# Mutations in a minibinder against a T20D4.11-like protein

The target is the T20D4.11-like domain-containing protein of Caenorhabditis brenneri.

Target sequence: MLRPFIIFLIYCFFSDSAPLNASGLFGPNCESEEEHSKIVKCTTLLLDYNKKFDILNATDIELNNTKLTGFITLCKETMSCLEPTCFSKTMKDGIYMSCLYAEFKNTDFSNCINKISKEKPDLSSYNCLEPEDYANGHIETAALESKPECLKIVLEGFCGEQATANFDENVSKLLGASRLAMEIVPRLNGSSN

Starting binder sequence: MKKKTLTKKQRKGLKKLALYLAFELAGDPAAVLQFVENKEGYEKALEAREKISKEIEEFVKKN

In silico complex, binder last:
Amino acid sequence: MLRPFIIFLIYCFFSDSAPLNASGLFGPNCESEEEHSKIVKCTTLLLDYNKKFDILNATDIELNNTKLTGFITLCKETMSCLEPTCFSKTMKDGIYMSCLYAEFKNTDFSNCINKISKEKPDLSSYNCLEPEDYANGHIETAALESKPECLKIVLEGFCGEQATANFDENVSKLLGASRLAMEIVPRLNGSSN
Amino acid sequence: MKKKTLTKKQRKGLKKLALYLAFELAGDPAAVLQFVENKEGYEKALEAREKISKEIEEFVKKN
């Protein structure tokens, strides 16, 4: 949501004065009119992206909810527009992370993971799982990587075959978003001089 | 450094977008890290969000 004080910070990033410690917004060579014009072309997409971003925090989203599918489309268009610009790698990685996570949320796979996390069923009957692979309904991402055939059986049992139809692809999206999140956080916490 | 030659409207729009993305980056990592239950990463993402928010508040107070 737009806040009044954000407008003043935007002004500071494009003046000759030093910007605030919201560093990492721009990459090198962002001072020319040509580079600014490329970013300006993405303005409408970026504002719409920010307005609709809250969908990623919603719970219990039905498959193919129109707000979620609309955000997935918007997110991909926004990334495509920004890719040739001088926005920083941190900013581009953050939007890409959101795109991967949005696509992951719109799957029977993710809905099944959420169902198990909420219902916390007893998984001890699955002899291919160890207790450390799940705890309090949370299936560890390490188990998704190391025991894919076991977890396909578990997810199919709870949610049906559609939950595992694109298992490898969906695990890759979740792990990709998680890796990017872990890479971005230190960059955001990095000091600016 | 070279002076910027963008129109006033273009400069205003571009600055708005840069700050929105800074906020979304701080919020996006937290949501993902919470989902995968990476508690250390989640806490660090929340710290980054708070640091950015405090810097913005201080800037507004001075201006």

All structures and changes in binding described here come from computation, not measurement.

## V32I+V36N+A45P

V32I+V36N+A45P is computed to be strongly unfavorable relative to the starting design, which remains the running best. Originally, binder V32 sits among target M97, Y101, A177, S178 and A181, and binder V36 rests on target T141, L174 and S178. The variant cannot be placed reliably. A polar asparagine beside target L174 or a proline in the binder's second helix could be responsible, but the effects are not separated.

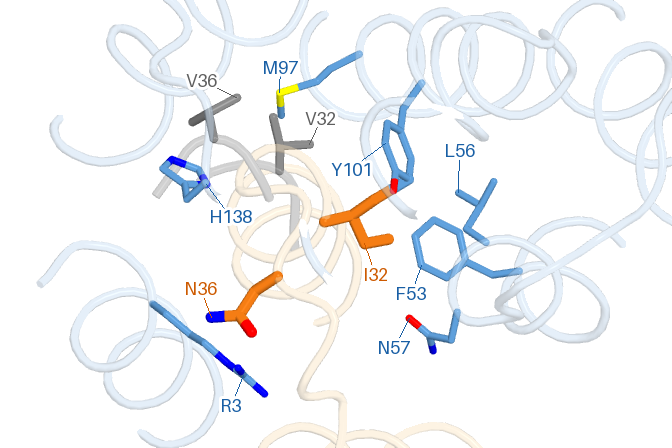
V32I and V36N near target M97, Y101 and H138, with old side chains gray, new ones orange and target residues blue. Throughout, dashed lines are the polar contacts of just the one model drawn; some don't hold up in repeat predictions, and the text doesn't count them.

## E24G

E24G is computed to be unfavorable. Binder E24 lies against target N50, whereas the glycine variant has no dependable binding geometry. Glycine removes the contacting side chain and may also loosen the first helix.

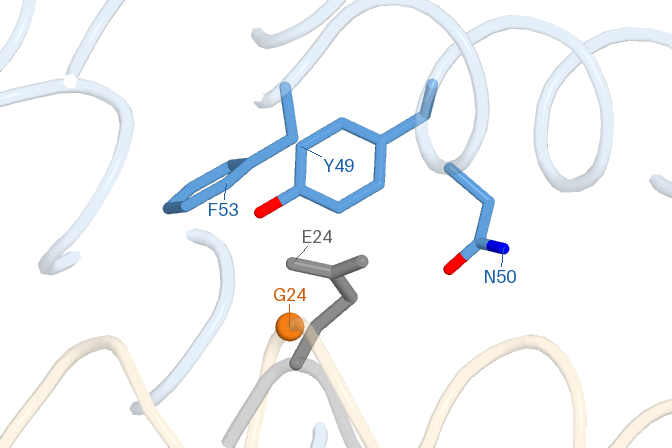
E24G beside target Y49, N50 and F53.

## E24D+D28S+A45R

The computed effect of E24D+D28S+A45R is also unfavorable. Aspartate shortens the binder side chain that reaches target N50, while binder D28 and A45 only graze the target to begin with. The new contacts are uncertain, so lost reach is just one possible cause.

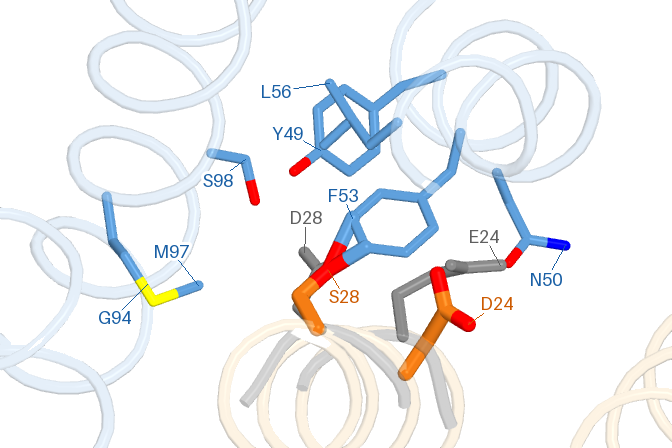
E24D and D28S with target N50, F53, M97 and S98.

## T5I+L19I+L33V

Together, T5I+L19I+L33V are computed to be highly unfavorable. Of the original binder residues, only L33 makes steady contact, with target A181 and M182. No clear arrangement emerges for the variant. Valine may fall short of that patch, and two added beta-branched residues may weaken the first helix.

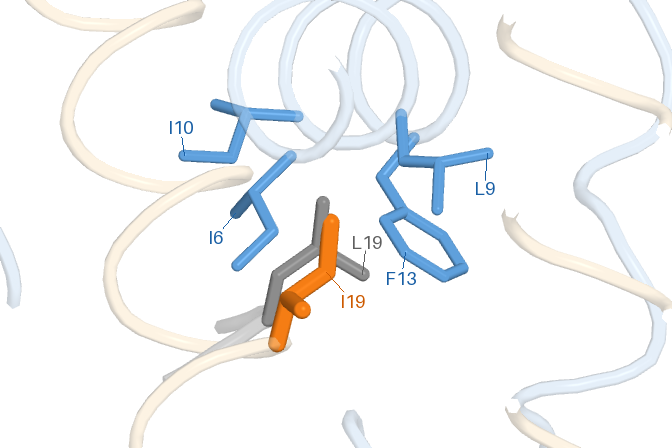
L19I, overlaid on the earlier design's pose, near target I6, L9, I10 and F13.

## K4L

K4L alone is computed to be strongly unfavorable. Binder K4 lies in the N-terminal loop without a stable target partner, and the leucine variant's position is unresolved. The contacts do not explain this result.

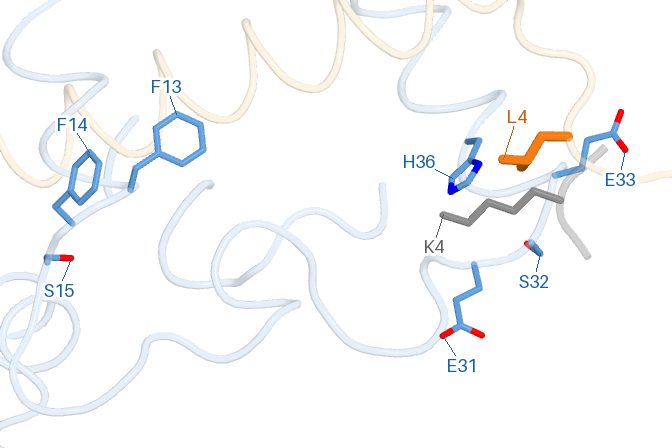
K4L with target F14, E31, E33 and H36.

## L17M+L21W+E37W

For L17M+L21W+E37W, the computed change is very unfavorable. Binder L17 and L21 initially brush target I10 and M91, respectively, and binder E37, in the loop between the helices, leans on target H138. Two bulky tryptophans may be hard to accommodate, although there is no reliable model of the complex to confirm it.

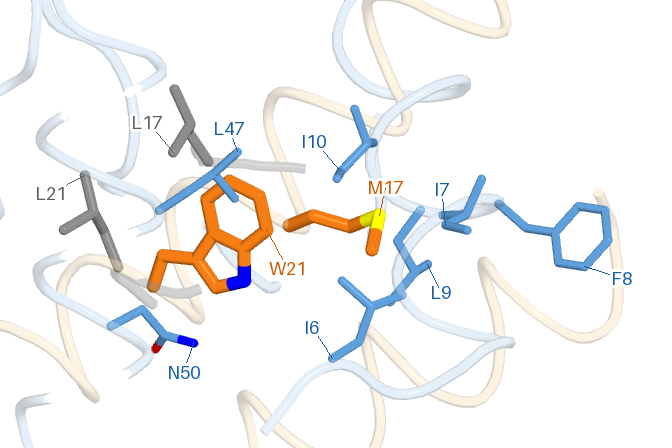
L21W and L17M, overlaid on the earlier design's pose, near target I6, I10, L47 and N50.

## Y20F+E24S+A31V

Y20F+E24S+A31V is computed to be unfavorable. Binder Y20, which contacts target L2 and I6, loses its hydroxyl, and binder A31 gains bulk near target N57 and Y101. The resulting interface is uncertain. All three variants replacing binder E24 fare worse, suggesting that its long, helix-friendly side chain is useful.

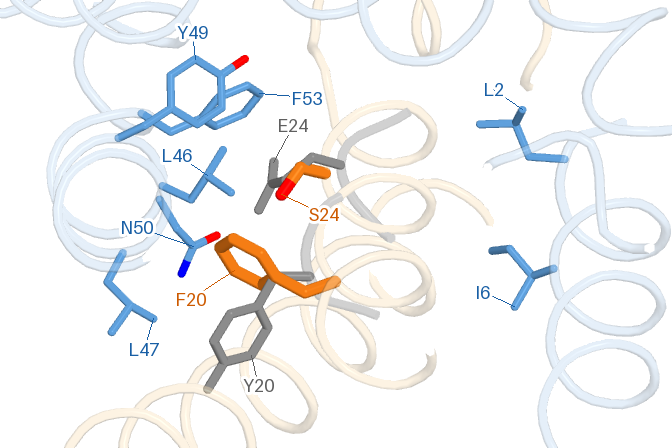
E24S and Y20F with target L2, I6, Y49 and N50.

## K15M+V32T+E55A

The combination K15M+V32T+E55A is computed to be unfavorable. Binder K15 and E55 have no persistent contacts, while threonine puts a hydroxyl where binder V32 meets target M97 and Y101. Burying a polar group there could be costly, but the variant's placement is unclear and no mutation is isolated.

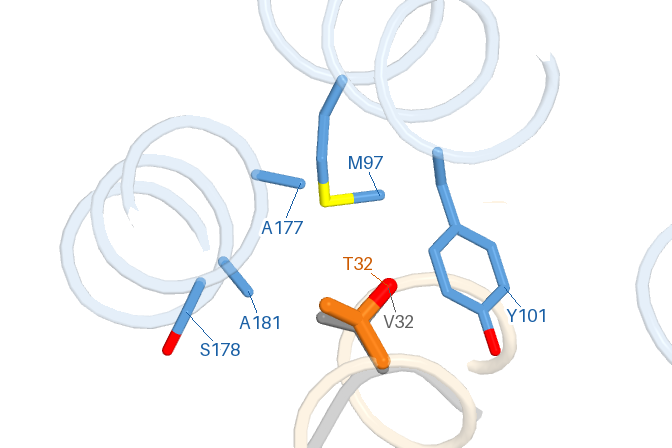
V32T among target M97, Y101, A177, S178 and A181.

## V32F

On its own, V32F is computed to be unfavorable. Valine fits between the target helices bearing Y101 and A177, whereas the phenylalanine variant finds no convincing fit. The ring is probably too large for this site.

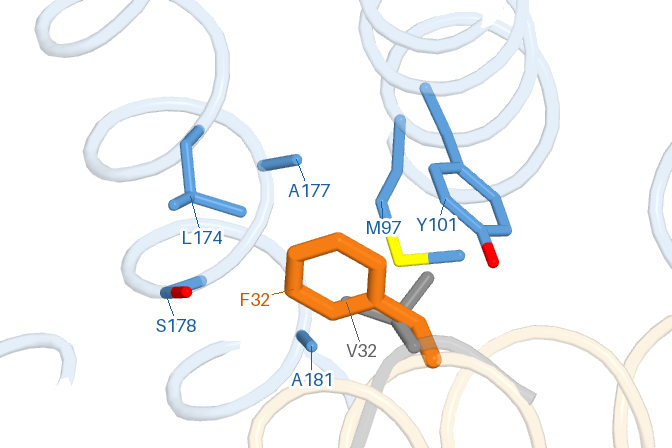
V32F among target M97, Y101, L174 and A177.

## L17R+N38H+E47P

L17R+N38H+E47P gives an unfavorable computed result. Binder L17 and N38 lightly touch target I10 and M182, respectively, and binder E47 has no steady partner. With the new contacts undetermined, a charge near a hydrophobic surface and a proline in the second helix are both plausible liabilities.

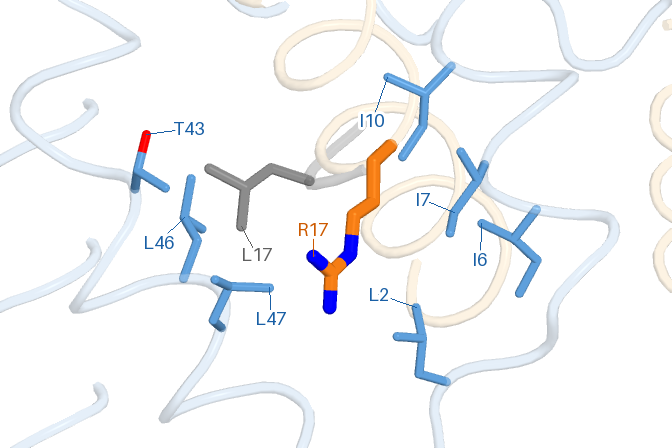
L17R, overlaid on the earlier design's pose, near target I6, I10 and L46.

## K12G+A26E+E47R

K12G+A26E+E47R is computed to be unfavorable, so the starting design is still the running best. Of these binder positions, only A26 skims the target, at L188. The variant has no well-defined pose. Glutamate may suit that leucine poorly, or glycine may destabilize the first helix.

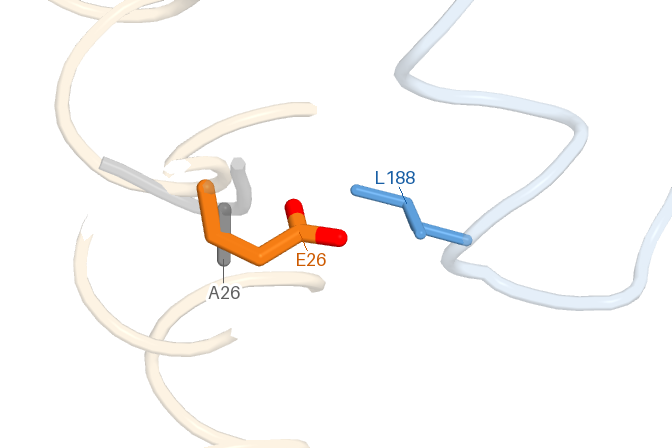
A26E beside target L188.

## K15I

K15I is computed to be strongly favorable and becomes the running best. Where lysine has no steady contact, binder I15 packs against target L20, and the binder shifts on the target. Binder K4 and L6 gain backbone-to-backbone hydrogen bonds with target E33 and E31, respectively. Binder Y20 loses target L2, and binder V32 loses target M97.

The branched hydrophobic side chain probably anchors the helix to a target loop. K15M, also hydrophobic, appears only alongside two other mutations, so its own effect is unknown.

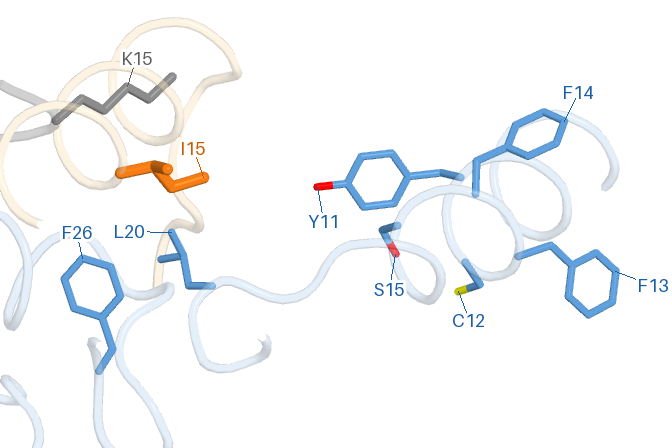
K15I with target F14, L20 and F26.

## V36L

Added to the K15I design, V36L is computed to be unfavorable and is dropped. Valine contacts target T141 and L174; leucine instead touches target S178 and has a backbone hydrogen bond with target H138. Binder V32 trades target S178 for M97, and binder K44 gains a backbone hydrogen bond with target N189. These gains apparently do not replace the compact valine's packing.

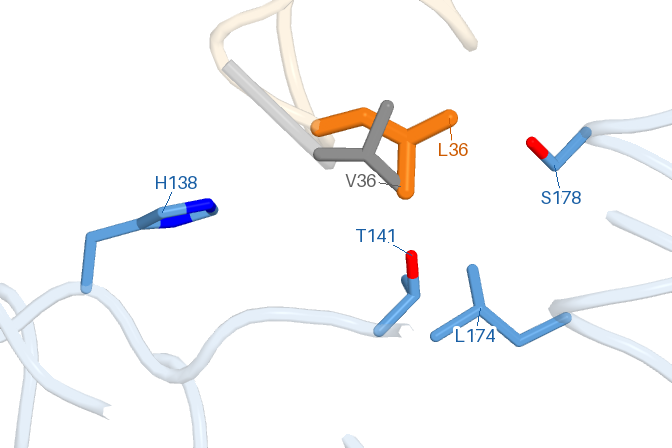
V36L with target H138, T141, L174 and S178.

## L25I+V32I+A48T

L25I+V32I+A48T is computed to be favorable, and all three mutations are carried forward. Binder I25 keeps leucine's contacts with target M91, G94 and I95. Binder I32, one carbon larger than valine, adds target M97. On the second helix, T48 turns alanine's glancing contact into packing with target L188 and N189 and a hydrogen bond to the latter. Binder K51 also bonds to target N189 and binder A31 meets target N57, while binder D28 loses its hydrogen bond to target Y49.

Fuller packing and the new polar contacts may both contribute. V32I also occurs in the first variant, which suggests that its companions there, or the earlier pose, account for that loss.

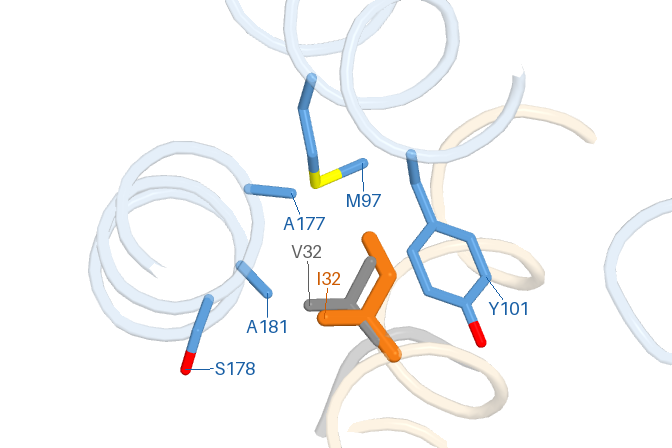
V32I among target M97, Y101, A177, S178 and A181.

## T5R

Against the new running best, T5R is computed to be unfavorable and is not kept. Like threonine, arginine only skirts target E31 and E33, forming no salt bridge despite its complementary charge. Binder K44 gains target V185 and binder A31 loses target N57, changes that offer no clear explanation.

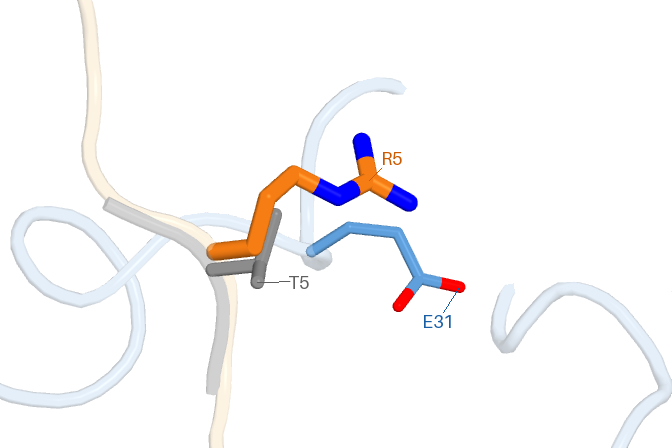
T5R beside target E31.

## K3S+P29A+A31E

K3S+P29A+A31E is computed to be favorable and becomes the running best. Binder S3 gives up lysine's salt bridge with target E34 and its contact with target S32. Binder A29 retains target M97 and A181 but not V185, and binder E31 stays against target N57. Binder I25 exchanges target I95 for L188, and binder A45 gains target V185, while binder E24 and I32 lose target Y49 and A181, respectively.

The contacts alone do not account for the gain. Removing proline may regularize the first helix, but that mutation is not tested alone.

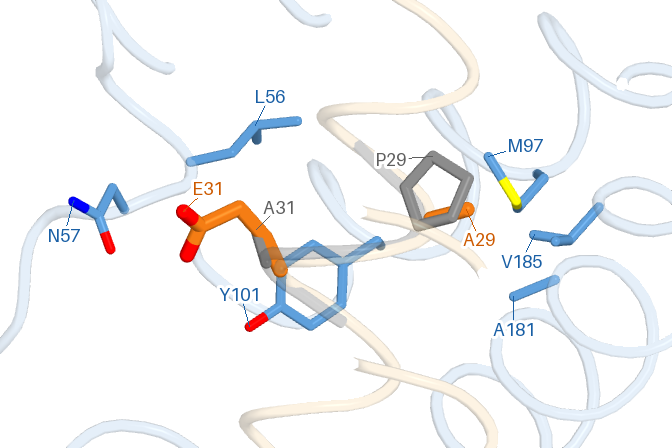
P29A and A31E with target N57, M97, A181 and V185.

## A29G

A29G is computed to be roughly neutral, and the running best keeps alanine. Without the methyl group, contact with target M97 and A181 becomes marginal. Gains elsewhere may compensate: binder I25 reaches target I95, binder D28 hydrogen-bonds to target Y49, and binder K44 touches target N189.

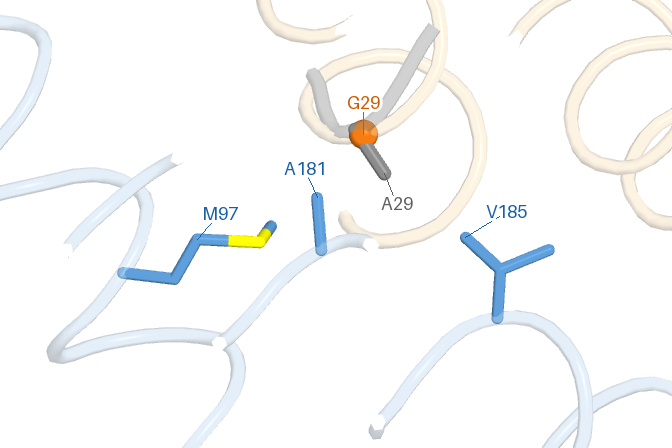
A29G near target M97, A181 and V185.

## The resulting design

The best design carries K3S+K15I+L25I+P29A+A31E+V32I+A48T. It is computed to be far more favorable than the start, with a confidently predicted interface.

Final binder sequence: MKSKTLTKKQRKGLIKLALYLAFEIAGDAAEILQFVENKEGYEKALETREKISKEIEEFVKKN

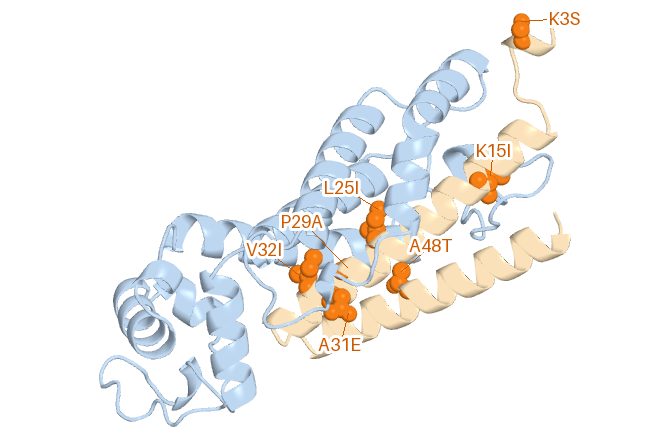
The final complex, with the target pale blue, the binder pale orange and side chains that differ from the start as orange spheres.

## What the target wants from a binder

The predictions favor a long hydrophobic face on the binder's first helix. Isoleucine at position 15, against target F14 and L20, has the clearest support. Binder L14, A18 and L19 cover the nearby target loop at L25 and F26, and binder L21, A22 and I25 gather around target M91. Further along, the models favor a medium aliphatic residue at position 32, beside target M97 and Y101, and a compact valine at 36. Binder L33 covers target A181 and M182, and the ring of binder F35 meets target Y101, F104, I113 and L174.

Polar contacts complete the modelled interface. Binder L6 pairs its backbone with target E31, and binder R11 and E24 form salt bridges with target E31 and K52, respectively. Binder D28 hydrogen-bonds to target S98, as binder T48 and K51 do to target N189.

The predictions disfavor the single binder mutations K4L, T5R, E24G, V32F and V36L. New helical prolines and polar residues at positions 32 or 36 also look risky, although that evidence comes only from combined mutations.